A phenylalanine at the very end of the target chain marked one edge of the binding site, a largely helical surface with a strip of hydrophobic side chains. The target was a cullin N-terminal domain-containing protein from Arachis, possibly just one domain of it, and the binder was an 86-residue minibinder. Every structure and every effect on binding described here was a computed estimate, and none was measured.

Target sequence: MMVKADAREAVITLINKEREGGQIDRFLLKNIVDIFVEVGLGKLDHYEQDFEIQMLDDTTNYYKSKGTIWIKVDSFQEYLSKALECLRKEKNRVSHYLHSSTWQKLYKVIF

Starting binder: MASNKEILRQLANALKLLSPELKKYGEKGLKVAENGNEEEIFIALIEAFSKVARYYGLSIEEIEQVIESDEALEKFLDEVEEKAKQ

Predicted complex (target, then binder):
Amino acid sequence: MMVKADAREAVITLINKEREGGQIDRFLLKNIVDIFVEVGLGKLDHYEQDFEIQMLDDTTNYYKSKGTIWIKVDSFQEYLSKALECLRKEKNRVSHYLHSSTWQKLYKVIF
Amino acid sequence: MASNKEILRQLANALKLLSPELKKYGEKGLKVAENGNEEEIFIALIEAFSKVARYYGLSIEEIEQVIESDEALEKFLDEVEEKAKQ
Repeated sequence: MMVKADAREAVITLINKEREGGQIDRFLLKNIVDIFVEVGLGKLDHYEQDFEIQMLDDTTNYYKSKGTIWIKVDSFQEYLSKALECLRKEKNRVSHYLHSSTWQKLYKVIF
Repeated sequence: MASNKEILRQLANALKLLSPELKKYGEKGLKVAENGNEEEIFIALIEAFSKVARYYGLSIEEIEQVIESDEALEKFLDEVEEKAKQ
């Protein structure tokens, strides 16, 4: 129980480090995230409950903060261009170390 | 080029027609277009555009095409208005 929460928080921290341009070990993250999936034994309930819900909540807060900065600088079209670039990067993250089902949920949270 | 207020009106009117769930967001958008300041209109415009794009299932690439020029955006808004009436 405590180990799952520590692992979840570590992955979320590293995702945000990468969002800020930092270097992370994507292979290590994939191995950790895969454990959340494998514990479900063919079901995604553990991945969703123990990792994905909190990760999506954190992602919502992260991009809400970004949006307040972008609104001050840009036209409507420029704002959307920046948001789409972030979406493209998030899609790339899903393809490398998250479960594929997370993409649609990330899209809805960010866009 | 249409103003943010005018674009918000077009998207909000479409939202009112697209589904019962989206109707309340369209009504909110029209109130902001009438009574909001520039920042409130901008925020509402982003929200309205995102809801319309999600309703039609637009890909990242499709949205990029819509926003690449004023002409592309105007064409998109006209198409949405016509589709929403169907």

In the starting model, the binder's third helix lay along the target's Ile71, Phe76, Tyr79, Leu80 and that terminal Phe111. Its fourth helix covered the target's Gln77, Leu84 and Arg88, and its fifth reached Phe76 and Gln77. Each variant was made by swapping binder residues in the baseline, the best design up to that point, and was compared with it.

All told, the variant with Ile67 to Thr and Ser69 to Val was predicted to bind more weakly. In the fourth helix, Ile67 had rested against the target's Gln77, Leu80 and Ser81, and both it and the loop residue Ser69 had made backbone hydrogen bonds to Gln77. The smaller, polar Thr67 lost its hold. Val69 took over the packing, but neither hydrogen bond survived, which may explain the decline.

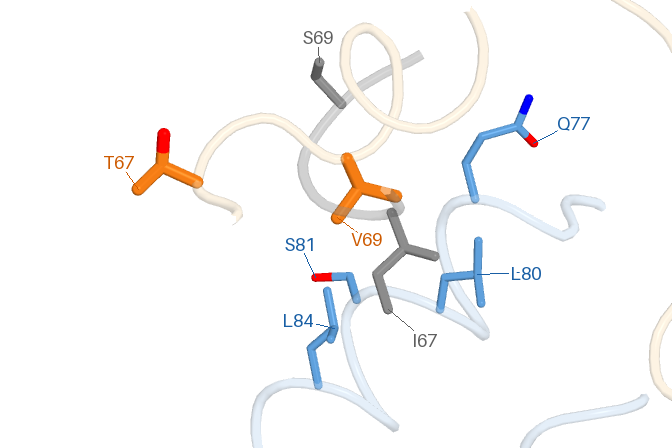
Ile67 to Thr and Ser69 to Val near the target's Gln77, Leu80 and Ser81, with the old binder overlaid on the new pose, old side chains gray, new ones orange and target residues blue. The close-ups each come from a single predicted structure, whose polar contacts are dashed; the text goes by what most predictions agree on, which may be fewer bonds.

With Ile7 to Ser and Phe42 to Met, predicted binding was enhanced, and this variant became the baseline. Position 7, in the first helix, stayed clear of the target. Met42, in the third, met the same target residues as the phenylalanine: Ile71, Ser75, Phe76 and Tyr79. A flexible chain may have fitted there more easily than a rigid ring, but the contacts did not show why, and neither swap was tested alone.

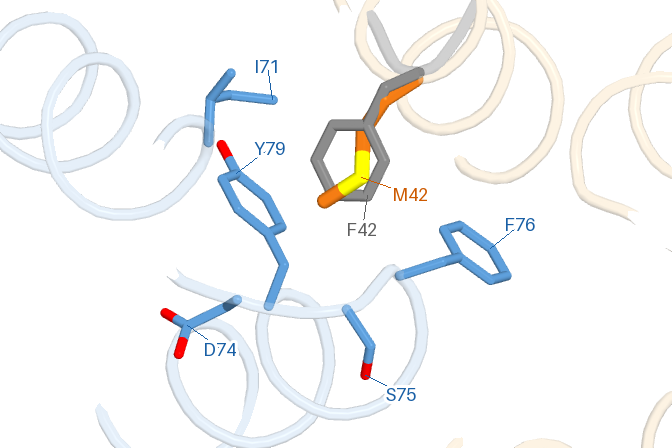
Phe42 to Met among the target's Ile71, Ser75, Phe76 and Tyr79.

The predicted affinity of the variant with Ser50 to Tyr and Glu64 to Lys came out about even with the baseline. Tyr50, in the third helix, still touched the target's Phe111 and also reached Leu80. Lys64, in the fourth, stayed against Leu84 but, being positive, gave up the salt bridge to the target's Arg88.

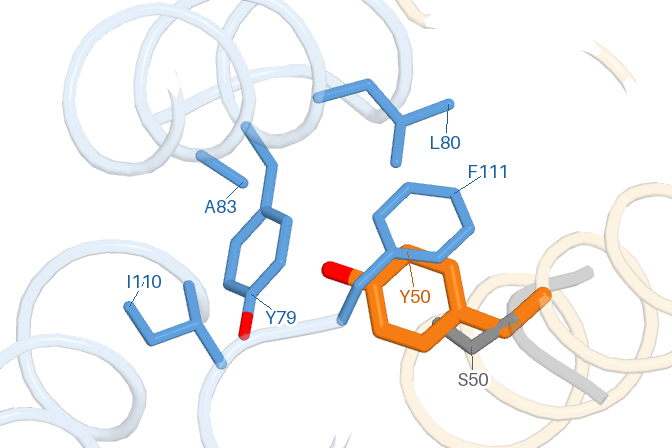
Ser50 to Tyr beside the target's Leu80 and Phe111.

What Ile67 to Trp and Leu73 to Ala did to modelled binding was leave it much as it was. Shortening Leu73, in the fifth helix, removed its contacts with the target's Phe76 and Gln77. Trp67 lost the bond to Gln77 but lay against Phe76 and Leu80, so its large ring may have filled the vacated space.

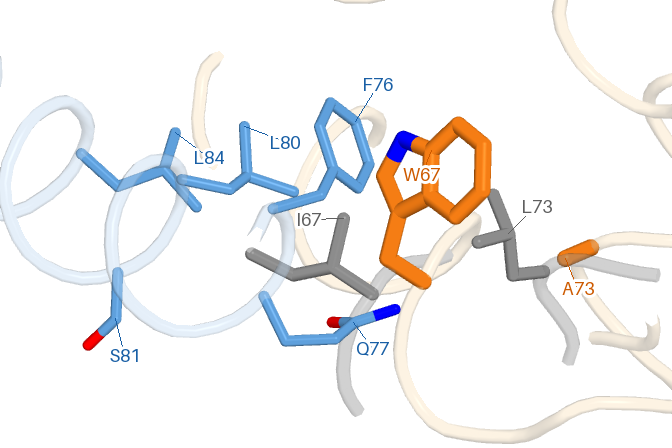
Ile67 to Trp and Leu73 to Ala near the target's Phe76, Gln77 and Leu80.

After Ile63 to Phe and Glu64 to Asn, the modelled interface was about as stable as before. Phe63, in the fourth helix, added the target's Leu80 and Leu87 to the existing contacts with Leu84 and Phe111. Asn64 replaced the Arg88 salt bridge with a hydrogen bond, while the binder's Ser69 let go of Gln77. Gains and losses may have cancelled.

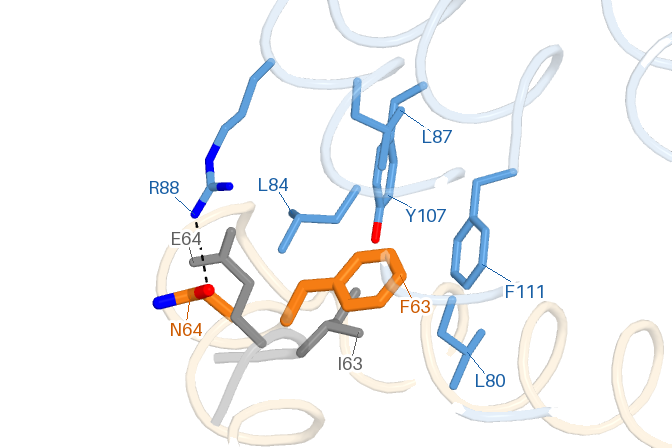
Ile63 to Phe and Glu64 to Asn near the target's Leu80, Leu84, Leu87, Arg88 and Phe111.

The variant with Ile67 to Pro and Ser69 to Pro was predicted to bind far more weakly. It could not be placed reliably on the target, so its contacts were unknown. Proline restricts the backbone and has no amide hydrogen to donate. Two so close together probably distorted the helix end and loop that had bonded to the target's Gln77.

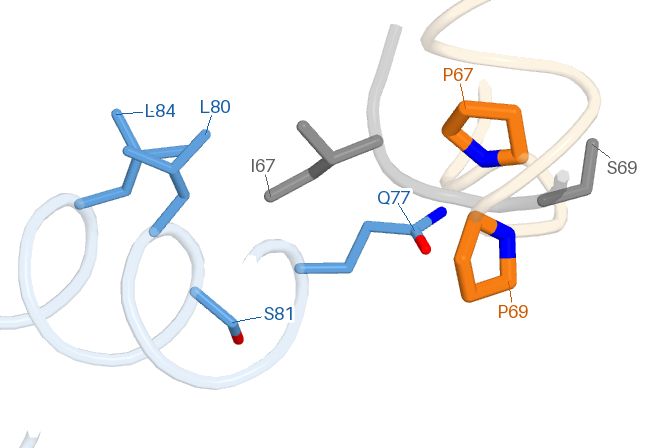
Ile67 to Pro and Ser69 to Pro overlaid on the baseline's pose, near the target's Gln77, Leu80 and Ser81.

With Ser50 to Gln, predicted binding was essentially preserved. The longer polar side chain touched the target's Phe111, as serine had, and found no new partner.

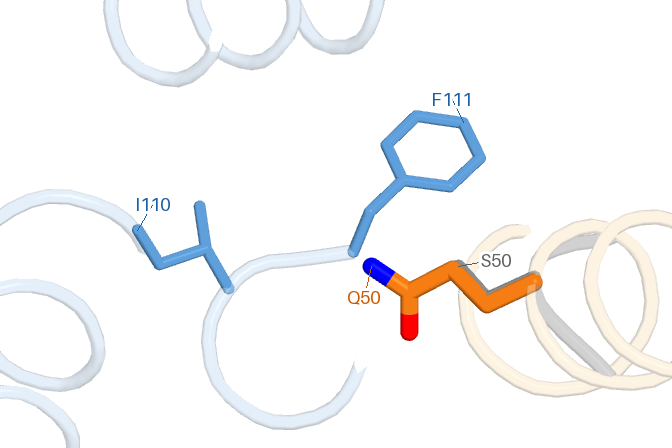
Ser50 to Gln beside the target's Ile110 and Phe111.

Ser50 to Tyr, this time alone, came out roughly level with the baseline in predicted affinity. The ring again bridged the target's Leu80 and Phe111, to no clear benefit. This suggested that it had not been masking a large cost when paired with Lys64, and thus that the Arg88 salt bridge was dispensable.

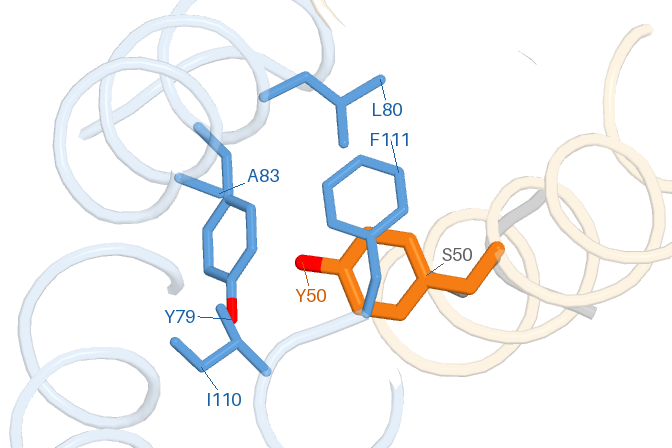
Ser50 to Tyr near the target's Tyr79, Leu80 and Phe111.

The computed effect of Ile46 to Thr and Ile67 to Tyr was to weaken binding. Thr46, in the third helix, kept the target's Phe76 and Tyr79 but lost Ile71. Tyr67 touched Gln77 and Ser81 but lost Leu80 and the backbone hydrogen bond. Either swap could have been responsible, although both threonine and tyrosine at 67 had now lost Leu80, which the tolerated tryptophan had kept.

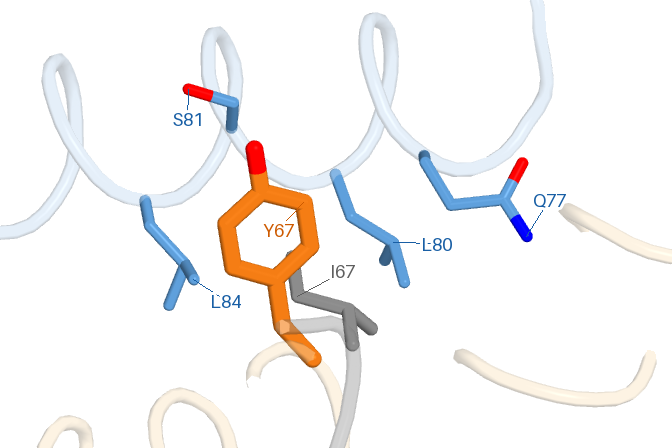
Ile67 to Tyr near the target's Gln77, Leu80 and Ser81.

The interface after Ser69 to Asn was plausibly as stable as before in the model. Asn69 only grazed the target's Gln77, where serine had made a backbone hydrogen bond, so that bond seemed to contribute little by itself.

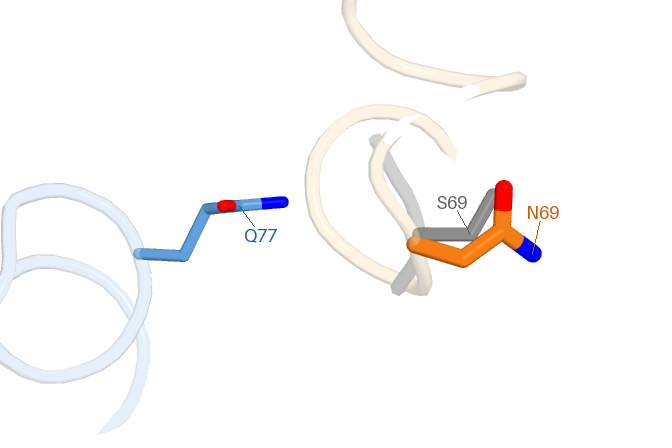
Ser69 to Asn beside the target's Gln77.

Overall, the variant with Asp70 to Asn and Glu81 to Asp was predicted to bind about as well as the baseline. Both swaps lay in the fifth helix. Asn70 turned a glancing contact with the target's Gln77 into a hydrogen bond, and position 81 stayed off the interface. Such a bond may gain little when water can satisfy the same groups.

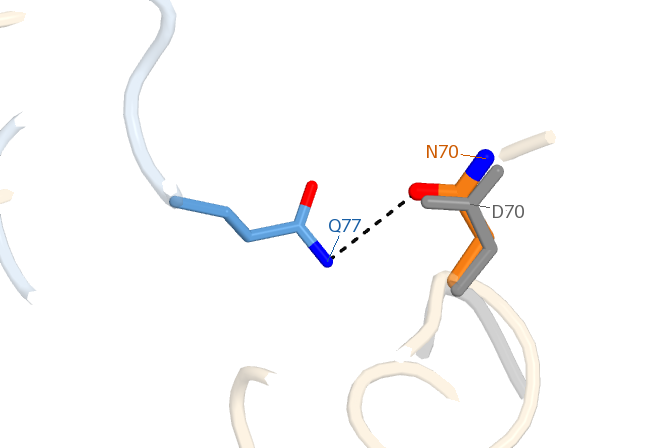
Asp70 to Asn beside the target's Gln77.

With Leu45 to Met and Ile60 to Gln, expected binding was more or less maintained. Met45, in the third helix, took over leucine's contact with the target's Phe76. Gln60, in the fourth, kept Leu84 and Leu87 but lost Arg88 and Trp103. This end of the interface apparently tolerated a polar side chain.

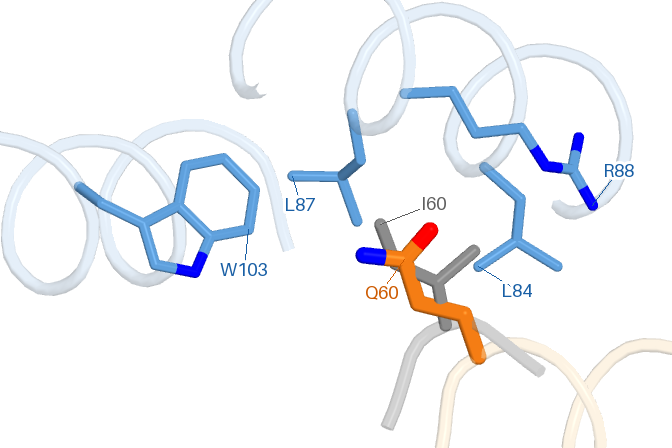
Ile60 to Gln near the target's Leu84, Leu87, Arg88 and Trp103.

The predicted affinity of the variant with Ser50 to Asn and Ala53 to Val came out ahead, and both swaps entered the baseline. Both third-helix positions already touched the target's Phe111. Asn50 added a hydrogen bond to its backbone, which neither glutamine nor tyrosine had made, and Val53 offered it more hydrophobic surface. Either change, or both, could have supplied the gain.

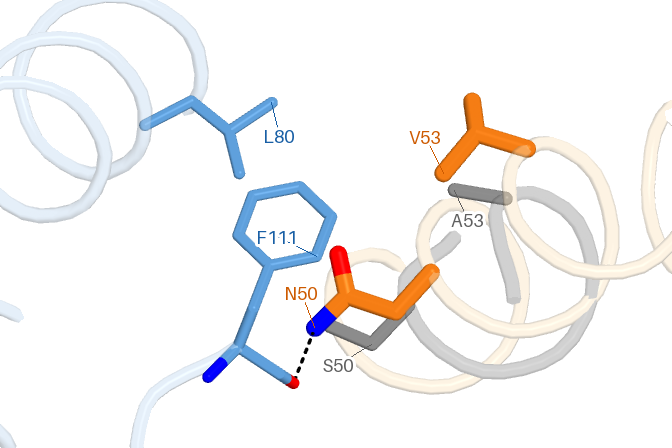
Ser50 to Asn and Ala53 to Val near the target's Leu80 and Phe111.

Glu39 to Val and Glu64 to Tyr left predicted binding about where it was. Val39, in the third helix, lost touch with the target's Ile71. Tyr64 traded the Arg88 salt bridge for packing against Leu84 and Arg88 and hydrogen bonds to Glu85, including its backbone. Position 64 thus seemed to accept very different chemistries.

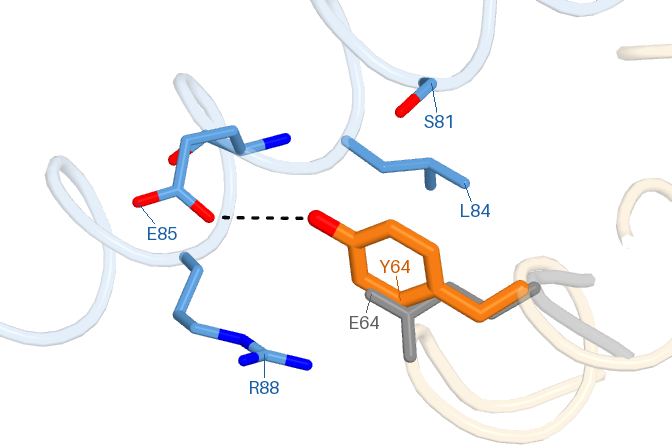
Glu64 to Tyr near the target's Leu84, Glu85 and Arg88.

After Ile63 to Leu, the modelled interface was plausibly more stable, and this variant became the baseline. Leu63 kept the target's Phe111 and exchanged Leu84 for Tyr107. The binder's Phe49 gained contact with Phe111 and its Leu58 a backbone hydrogen bond to Tyr107, although Asn50 lost its bond to Phe111. Leucine branches farther from the backbone than isoleucine, which probably suited the space between these two rings.

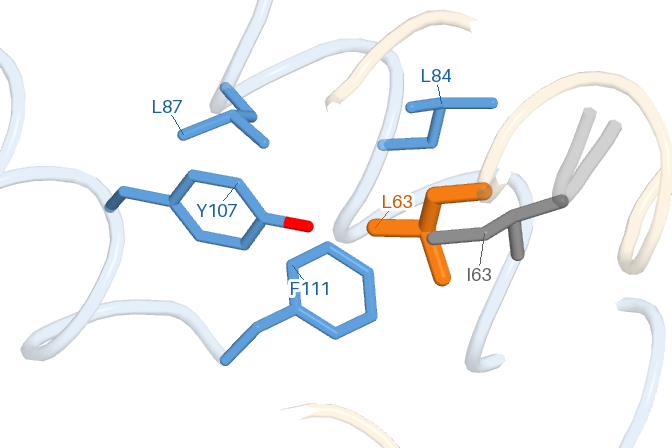
Ile63 to Leu among the target's Leu84, Leu87, Tyr107 and Phe111.

On balance, the variant with Leu45 to Met and Asp70 to Ala was predicted to bind much like the baseline. Met45 again preserved the contact with the target's Phe76, while Ala70 hardly reached Gln77, against which aspartate had rested. Position 70 appeared to carry little of the load.

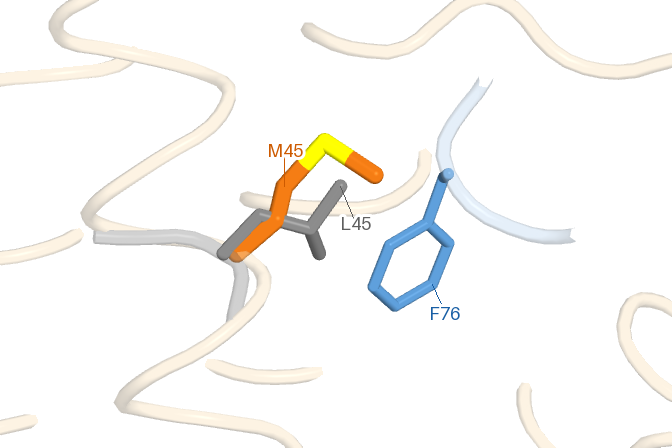
Leu45 to Met beside the target's Phe76.

With Ile43 to Ala and Leu73 to Val, computed binding was largely unchanged. Ala43, in the third helix, nearly lost the target's Ile71, but the binder's Glu39 picked up Ile71 and Lys72, perhaps compensating. Val73 kept Phe76 while giving up Gln77 and Leu80.

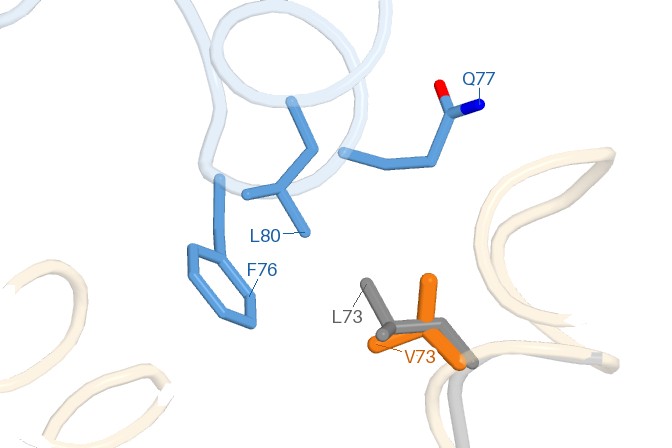
Leu73 to Val near the target's Phe76, Gln77 and Leu80.

Set against the baseline, the Met42 to Trp variant fell far behind in predicted affinity. Trp42 kept the target's Ile71, Phe76 and Tyr79 and added Ser75, but the binder's Ile46 lost Ile71 and its Ile67 lost Phe111. The bulky double ring probably shifted the binder out of its fit, in keeping with the earlier gain when methionine replaced phenylalanine.

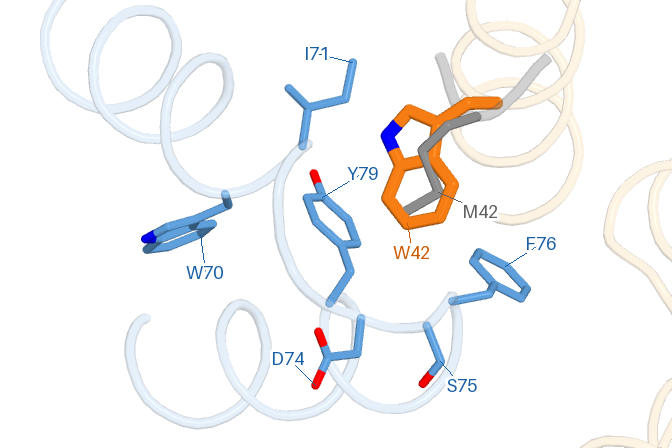
Met42 to Trp among the target's Ile71, Ser75, Phe76 and Tyr79.

What Arg54 to Val did to predicted binding was weaken it severely. From the third helix, Arg54 had hydrogen-bonded to the backbone of the target's Lys108 and Phe111. The short, nonpolar valine made neither bond and merely brushed Tyr107, while the binder's Ile67 lost Ser81 and Phe111. Arginine's reach and positive charge probably anchored the end of the target chain.

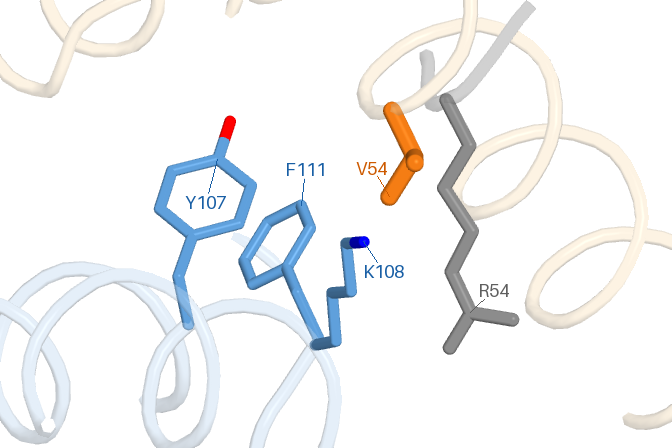
Arg54 to Val near the target's Tyr107, Lys108 and Phe111.

The best design overall combined Ile7 to Ser, Phe42 to Met, Ser50 to Asn, Ala53 to Val and Ile63 to Leu. It was predicted to bind far better than the starting binder, with a confidently modelled interface.

Final binder: MASNKESLRQLANALKLLSPELKKYGEKGLKVAENGNEEEIMIALIEAFNKVVRYYGLSIEELEQVIESDEALEKFLDEVEEKAKQ

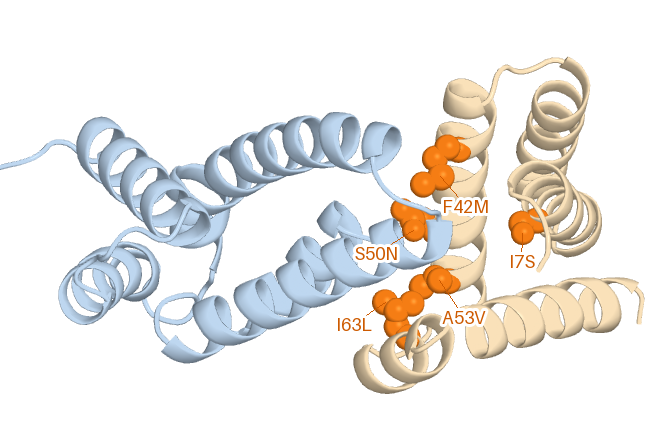
The whole final complex, with the target pale blue, the binder pale orange and the side chains that differ from the start as orange spheres.

The predictions favored a binder that covered the target's hydrophobic strip with well-fitting side chains. Around the target's Ile71, Phe76 and Tyr79, that meant a flexible methionine at binder position 42, supported by hydrophobic residues at 45 and 46. Phe49 spanned the target's Phe76, Leu80 and Phe111, though it was never varied. Position 67 seemed to need a hydrophobic side chain that reached the target's Leu80.

At the end of the target chain, the predictions favored arginine at binder position 54 for its backbone hydrogen bonds, and leucine at 63 against the target's Tyr107 and Phe111. Asn50 and Val53 were favored as a pair, although the final model retained neither the Asn50 hydrogen bond nor a steady Val53 contact. Positions 43, 60, 64, 69, 70 and 73 were more forgiving, and extra contacts alone often brought no predicted gain. The changes to avoid were tryptophan at 42, loss of the arginine at 54, paired prolines at 67 and 69, and, less certainly, polar replacements at 46 or 67.